# Side-chain substitutions in a minibinder against a Helicobacter methyltransferase

Arginine and lysine dominate this site, interspersed with small polar residues, exposed loop backbone, an aspartate and scattered nonpolar side chains. Any binder has to pair with these charged and polar groups in competition with water while also finding surface to pack against. The target was a Helicobacter protein containing a methylated-DNA-[protein]-cysteine S-methyltransferase DNA binding domain, and the binder was a 73-residue miniprotein. All structures and binding effects described here were predicted by computation, and none was measured in an experiment.

Target sequence: MRCFSAHFMAAEPFGQILLASDENGLCGLWFANQAHFAMIGNSALHCVELESSLDSSSSKQRAILMQARQYLHCYFAKEPLPCLPPLSLYGSPFALRLYQALSQIPYGQTRSYSQIAQALARTERDACSLTRQVAKAIGKNPLSIFIPCHRVIGKDGSLKGYAGGLARKQALLLLESSVKSP

Starting binder sequence: MLETGNMTGEEILREFRKGKRRYERTDDELFRSWYVDDLEDFVDIYKDFSPREKREYRRAKREMKRFLREIRR

The predicted pose of the binder on its target:
């Protein structure tokens, strides 16, 4: 899979962020050294750096990447958020249902893994295996922040896991729960 | 497709076999990629199932593992 990429530098603990877009939407956001870095499904992403491309065939991807960088600027500065860039989501039908459910979690709020599993449940069967499936799929989210998997925590309040690492997960949650800094 | 907790072991097995037939006749690389991912994830999470869940899904898991070995040759 071939995409165009750009970088965004955030303050610690976030660090350098890699963004990737196809011509239809943003398809990746990864923290440096995270699990599943630059992966969509089984495929490693083949990206051309935005600043190294001069041809007009990259103009759609460039616009999407610039919109994503503007969104991240406002997000980390705790300024009013602009419109989301278009997203290009890949995955199984289950993964796509999961991403939709995650996107419903409001800024500054959290849900438990079992609450997400309940939202996806179609029967009253034992949901333990569905909760495990949810947790596994959350860990492979290719669009951190934009698909807000960081907002899912354990019922006991523990962070459990995060592809970007628990320090980043905690920092994202603190950023979203705090009043704007003076 | 493969939604443990939402589906019985027989339903999972039926969906696996349906997906396997599609995998074998399609050239849709996106479908082939995420179908394999789903199977690998199922086999991985199976390790942490309760004894009841393991009995429920054992046949499907066994067939999925066999298929995954076949396609990795």
């Amino acid at each position: 899979m071939r995409c165009f990429s750009a970088h965004f530098m955030a303050a610690e603990p976030f660090g350098q962020i890699l963004l990737a877009s196809d011509e239809n939407g943003l398809c990746g956001l990864w923290f440096a050294n995270q699990a599943h870095f630059a992966m969509i499904g089984n495929s490693a992403l083949h990206c051309v750096e935005l600043e190294s491309s001069l041809d007009s065939s990259s103009s759609k991807q460039r616009a999407i990447l610039m919109q994503a960088r503007q969104y991240l600027h406002c997000y980390f500065a705790k300024e009013p958020l602009p419109c989301l860039p278009p997203l290009s989501l890949y995955g199984s039908p289950f993964a796509l249902r999961l991403y939709q459910a995650l996107s419903q979690i409001p800024y500054g709020q959290t849900r438990s893994y079992s609450q997400i599993a309940q939202a996806l449940a179609r029967t009253e069967r034992d949901a333990c295996s569905l909760t495990r499936q949810v947790a596994k799929a959350i860990g492979k989210n290719p669009l951190s922040i934009f698909i807000p998997c960081h907002r899912v925590i354990g019922k006991d309040g523990s962070l459990k896991g995060y592809a970007g690492g628990l320090a980043r997960k905690q920092a994202l949650l603190l950023l979203e729960s705090s009043v704007k800094s003076p | 497709m493969l939604e443990t907790g939402n589906m019985t072991g027989e339903e999972i097995l039926r969906e696996f076999r349906k997906g396997k037939r599609r995998y074998e006749r399609t050239d849709d690389e996106l479908f082939r990629s995420w179908y394999v991912d789903d199977l690998e994830d199922f086999v991985d999470i199976y390790k942490d199932f309760s004894p009841r869940e393991k009995r429920e899904y054992r046949r499907a898991k066994r067939e999925m593992k066999r298929f995954l070995r076949e396609i990795r040759r």

In the starting model, the binder's N-terminal loop lay against target F94, R97, L120 to T123, S129 and Q133. Binder helix 2 ran from target G41 and Y90 toward K136 and K140, and helix 3 met target R125, D126 and R132. Each variant was compared with the parent sequence, meaning the best design up to that point. All substitutions were made in the binder.

## The N-terminal loop

Variant 1 combined T to V at position 4 with E to Q at position 63, and the predicted effect was neutral. The T4 hydroxyl had hydrogen-bonded to the side chain and backbone of target S129. Valine, similar in shape but nonpolar, gave up those bonds while keeping the packing on S129 and a backbone hydrogen bond to target Q133. Binder G5 and F49 also lost contact with S129, and binder D37 gained packing on target N42. Position 63 made no lasting target contact in either form. The hydroxyl thus seemed dispensable here, and the parent was retained.

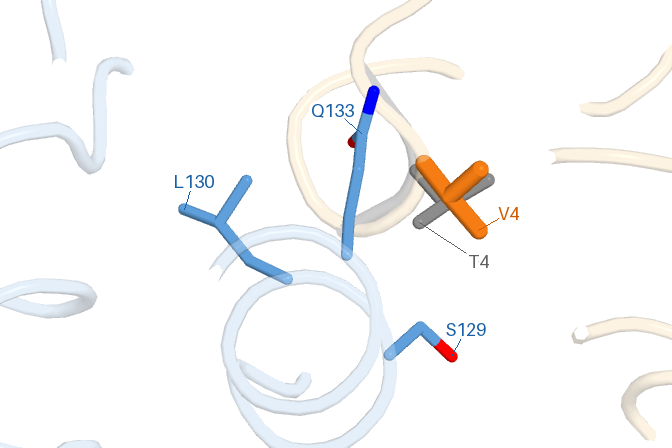
T to V at position 4 beside target S129, L130 and Q133, with the old side chain in gray, the new one in orange and target residues in blue. Here and below, any dashes link polar atoms that lie close in one sampled model; the discussion ignores those that don't recur across predictions.

Variant 2, with L to S at position 2 and M to L at position 7, had a strongly negative predicted effect. It could not be placed reliably on the target. L2 had bonded to target Q133 through its backbone, which serine could also do, and M7 had only grazed target R125. These contacts did not explain the loss.

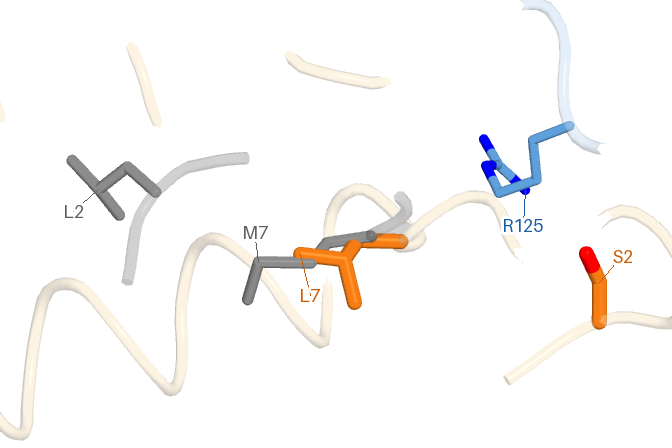
M to L at position 7 and L to S at position 2, overlaid on the parent's pose, with target R125.

## Helix 2 and the contacts flanking it

Variant 3 carried M to F at position 1, V to I at position 36 and D to E at position 41. The predicted effect was strongly negative, with no dependable binding geometry. M1 and V36 had been marginal neighbors of target P93 and N42, respectively, whereas D41 packed on target K136 and formed a salt bridge with K140. Glutamate keeps the charge but extends it by a methylene, which may have spoiled the fit, although the bulkier residues at 1 and 36 could also have been responsible.

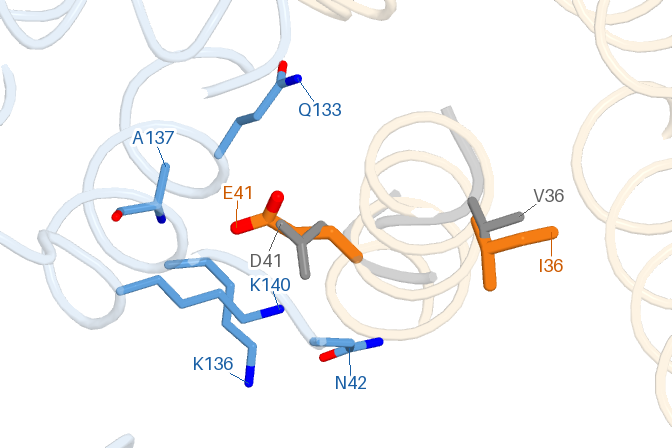
D to E at position 41 and V to I at position 36, with target N42, K136 and K140.

In variant 4, L to V at position 2, D to R at position 38 and F to W at position 49 together had a large negative predicted effect, leaving the pose uncertain. D38 had hydrogen-bonded to target S92. Arginine replaced that short acceptor with a long cation, plausibly a poor match for a basic surface. Tryptophan also enlarged a side chain that had packed on target S129, and valine added branching beside the backbone bond to target Q133.

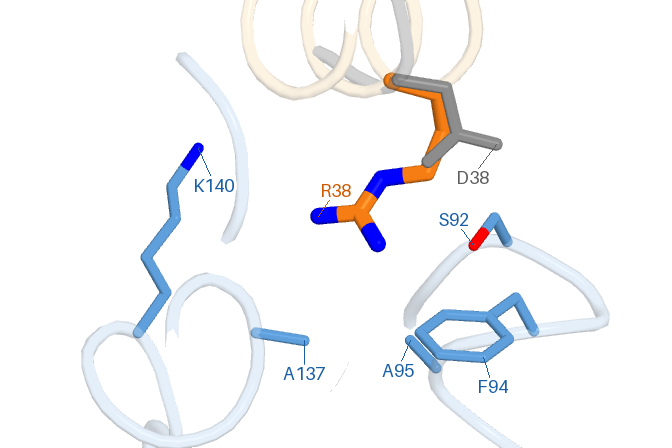
D to R at position 38, overlaid on the parent's pose, with target S92, F94 and K140.

For variant 5, E to V at position 3 and W to T at position 34, the predicted effect was sharply negative. No reliable complex emerged. E3 had packed on target F94 and formed salt bridges with R97 and R122, while W34 had covered target G91, S92 and P93. Valine cannot pair with arginine and threonine offers little of a ring's surface, so either substitution could have removed an anchor.

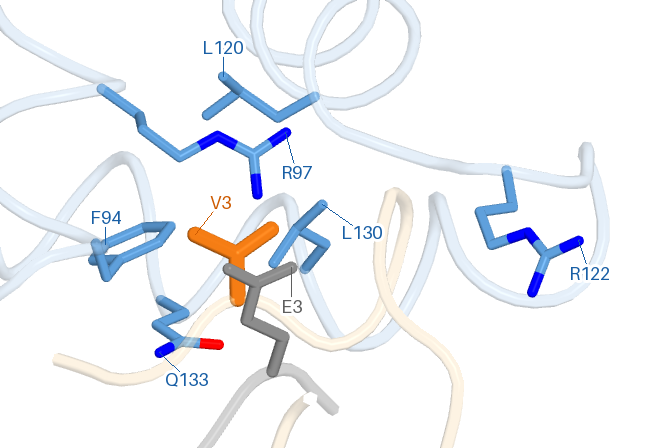
E to V at position 3, with target F94, R97 and R122.

Variant 6 paired M to D at position 7 with E to D at position 53. Its predicted effect was strongly negative and its placement unresolved. E53 had formed a salt bridge with target R132 and a hydrogen bond to the S129 backbone, despite lying near the like charge of target D126. Aspartate kept the charge with less reach, perhaps preserving the repulsion while weakening the favorable contacts. The new acid at position 7, near target R125, could not be assessed separately.

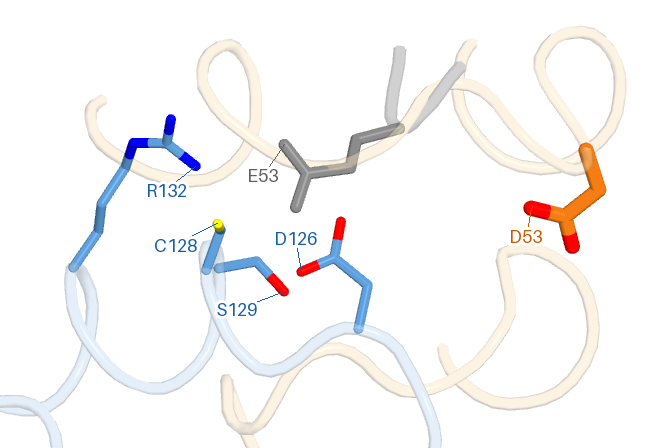
E to D at position 53, overlaid on the parent's pose, with target D126, S129 and R132.

Variant 7 introduced M to Y at position 7, L to S at position 30 and E to D at position 40, with a large negative predicted effect and no trustworthy pose. L30 had packed on target Y90, a nonpolar contact that serine would probably not sustain. M7 and E40 had only brushed target R125 and N42, respectively, though their replacements may also have contributed.

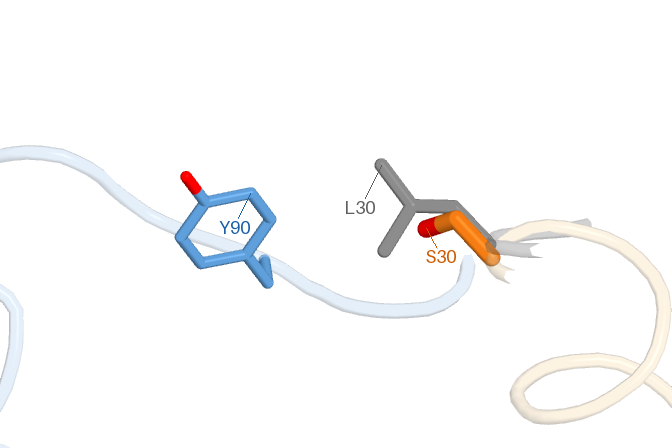
L to S at position 30, overlaid on the parent's pose, with target Y90.

Variant 8 made W to Y at position 34 and D to Q at position 37, and the predicted effect was positive. Tyrosine kept the packing on target G91 and S92, left P93, and reached I40, G41 and Y90. It also hydrogen-bonded to the G41 backbone. Position 37 shifted its packing from target G41 to K140, and binder F49 gained contact with target R132. A ring bearing a hydroxyl appeared to suit these exposed loops, although its contribution was not separated from that of glutamine. This variant became the parent sequence.

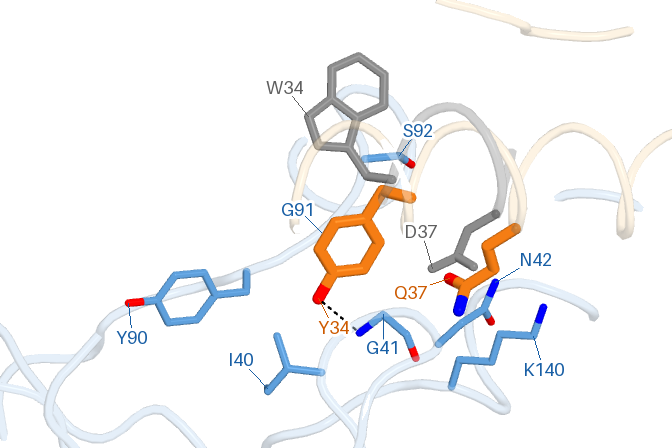
W to Y at position 34 and D to Q at position 37, with target I40, G41, Y90, G91, S92 and K140.

## Helix 3 and the target surface around S129

Variant 9 combined T to V at position 4, K to R at position 18 and K to F at position 61. The predicted effect was negative. In this parent, the T4 side chain hydrogen-bonded to target Q133 and the S129 backbone. Valine lost those bonds, and binder G5 lost its own to S129, while binder E53 gained one there. Positions 18 and 61 had no persistent target contact before or after. The lost bonds may have mattered, but variant 1 had tolerated valine, so the cause remained uncertain and the parent was kept.

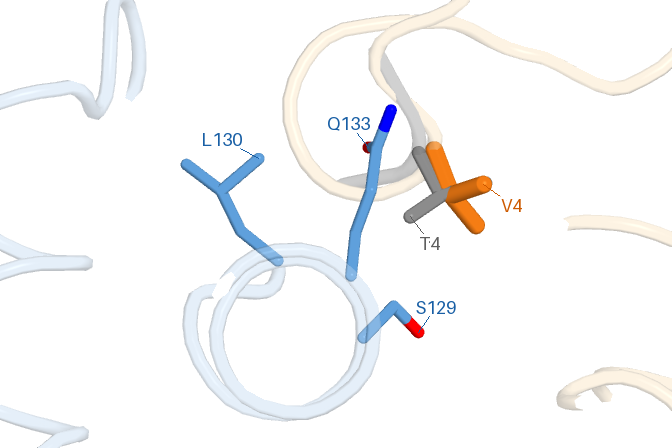
T to V at position 4, with target S129, L130 and Q133.

Variant 10, comprising T to V at position 4, Y to F at position 35 and E to Q at position 53, had a positive predicted effect. Glutamine surrendered the salt bridge with target R132 but replaced the like-charge approach to target D126 with a hydrogen bond. V4 again lacked threonine's side-chain bonds, though it now packed on target Q133 as well as S129. Position 35 stayed out of the interface. Binder G5 and F49 lost contacts with S129, and binder D48 lost a backbone bond to R132. Relief of repulsion at D126 was a plausible, unisolated reason for the gain. All three substitutions passed into the parent sequence.

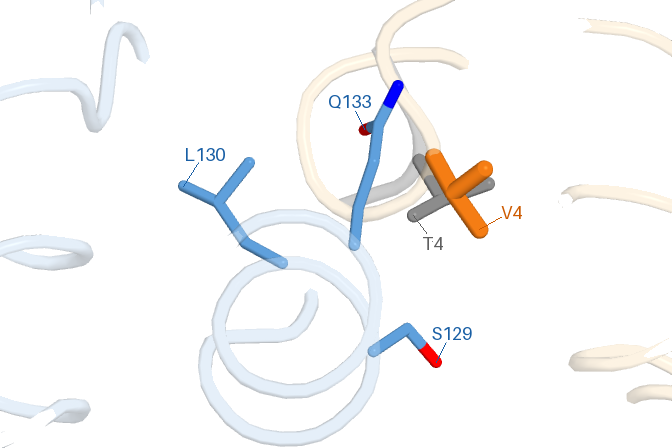
T to V at position 4, shown against target S129, L130 and Q133.

Variant 11 contained I to T at position 45, D to Q at position 48 and Q to N at position 53. The predicted effect was strongly negative, and the binder had no well-defined position. I45 had packed against target R132, Q133 and K136, whose long side chains offer aliphatic surface, and threonine would cover less of it. Glutamine at 48 removed an acid beside R132, while asparagine at 53 may have been too short to reach target D126.

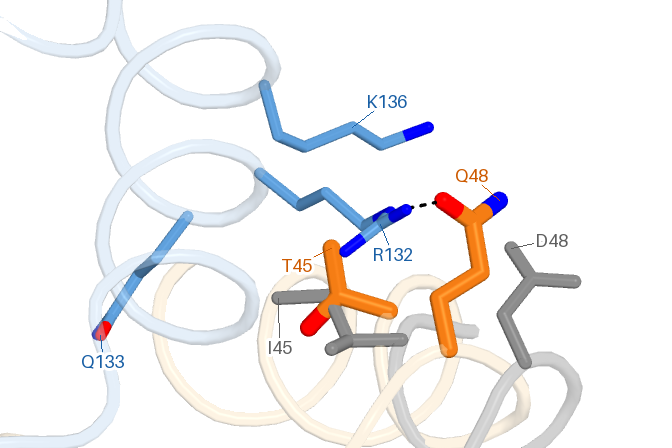
I to T at position 45 and D to Q at position 48, with target R132, Q133 and K136.

With K to R at position 18, Y to F at position 57 and K to F at position 61, variant 12 gave a positive predicted effect. Y57 had hydrogen-bonded to target R125, whereas phenylalanine made only slight contact with it. Positions 18 and 61 remained without stable target contacts, so the interface did not explain the gain. Those two substitutions had also appeared in variant 9, suggesting that their effect depended on context or was outweighed by others. Variant 12 became the parent.

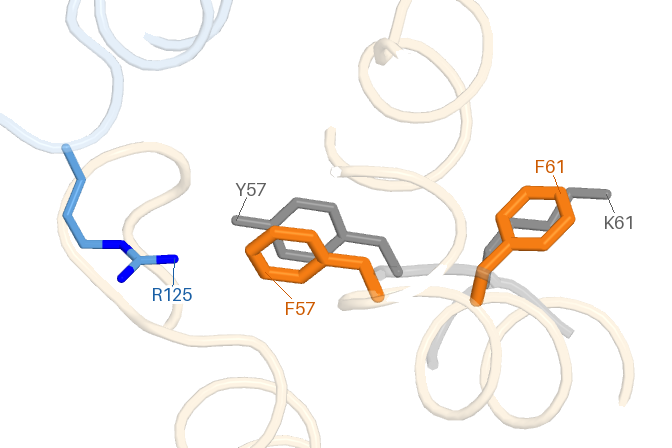
Y to F at position 57 and K to F at position 61, with target R125.

## Polar contacts of the loop and helix 2

Variant 13 introduced N to Q at position 6 and T to K at position 8, for a large negative predicted effect. Its binding mode was indeterminate. N6 had hydrogen-bonded to the backbone of target L120 and R122 and packed on A121 and R122. Backbone partners have little freedom to adjust, so a longer amide may have been misaligned. Lysine also put a positive charge where T8 had packed on target R125.

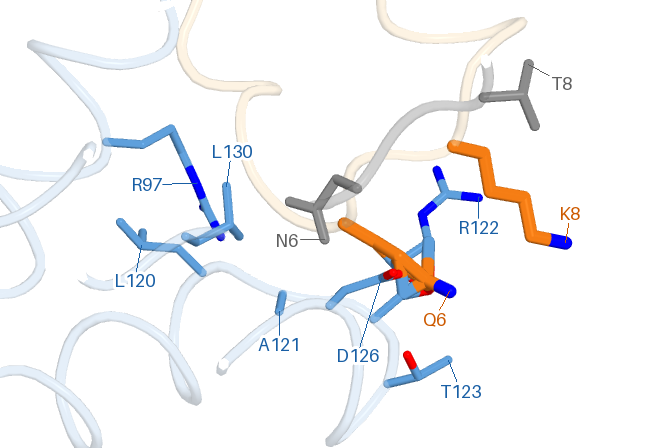
N to Q at position 6 and T to K at position 8, with target L120, A121, R122 and T123.

The substitutions in variant 14 were N to Y at position 6, Q to V at position 37 and E to T at position 56. Their predicted effect was strongly negative, and no convincing pose was found. Tyrosine replaced the compact N6 amide with a large ring. Valine could not reproduce the hydrogen bonds that Q37 now made to target N42 and the G41 backbone, and threonine removed the charge that paired E56 with target R125. Any of these losses could have accounted for the result.

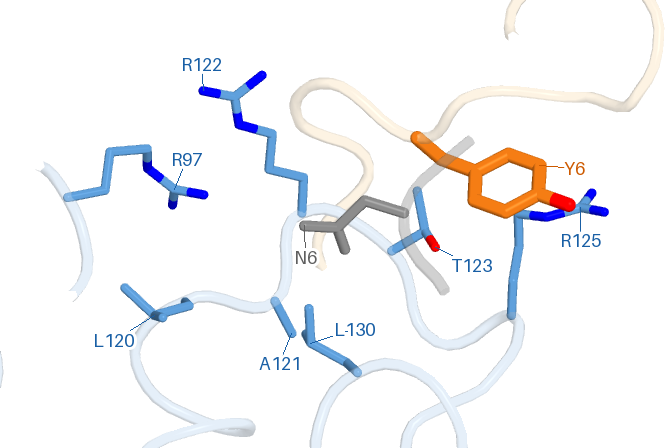
N to Y at position 6, overlaid on the parent's pose, with target L120, A121 and R122.

Variant 15 carried E to S at position 3, Q to K at position 37 and D to F at position 41. The predicted effect was heavily negative, with the complex poorly determined. The variant removed the acids that paired with target R97, R122 and K140, and put lysine where Q37 had packed on K140. Lost attraction and added repulsion probably combined, and the parent was retained.

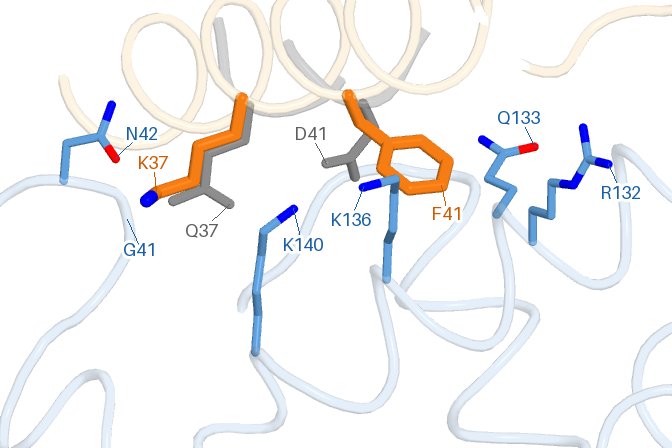
D to F at position 41 and Q to K at position 37, overlaid on the parent's pose, with target G41, N42, K136 and K140.

## The resulting complex

Variant 12 was the best design overall. Its predicted binding was far better than that of the starting design, and its interface was modelled with confidence. It differed from the start at binder V4, R18, Y34, F35, Q37, Q53, F57 and F61.

Final binder sequence: MLEVGNMTGEEILREFRRGKRRYERTDDELFRSYFVQDLEDFVDIYKDFSPRQKREFRRAFREMKRFLREIRR

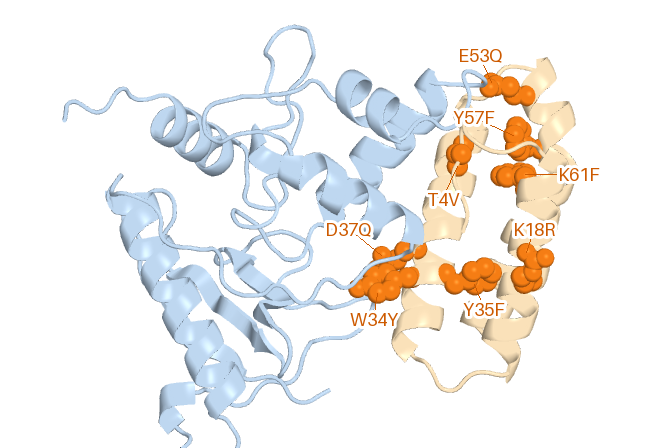
The whole final complex, with the target in pale blue, the binder in pale orange and side chains that differ from the start as orange spheres.

## What the target asks of a binder

Because every variant changed several residues, preferences at single positions remained inferences. The predictions favored acids facing the target's basic residues: binder E3 at R97 and R122, D41 at K140, and E56 at R125. Binder D44 also paired with target K136 but was never varied. Near target D126, neutral glutamine at binder position 53 was part of the preferred combination.

For hydrogen bonding, the predictions favored binder N6 against the target backbone at L120 and R122, D38 at target S92, and Y34 with Q37 at the target loop around G41. For packing, they favored binder L30 on target Y90, the Y34 ring across target Y90 to S92, and I45 along target R132, Q133 and K136. Binder position 4 accommodated threonine or valine, depending on the rest of the sequence, with its backbone bonded to target Q133.

The predictions disfavored variants that removed the paired acids, placed cations at binder positions 8, 37 or 38, or put small polar residues at 30, 34 or 45. They also disfavored variants that changed side-chain length at 6, 41 or 53, even when the functional group was preserved.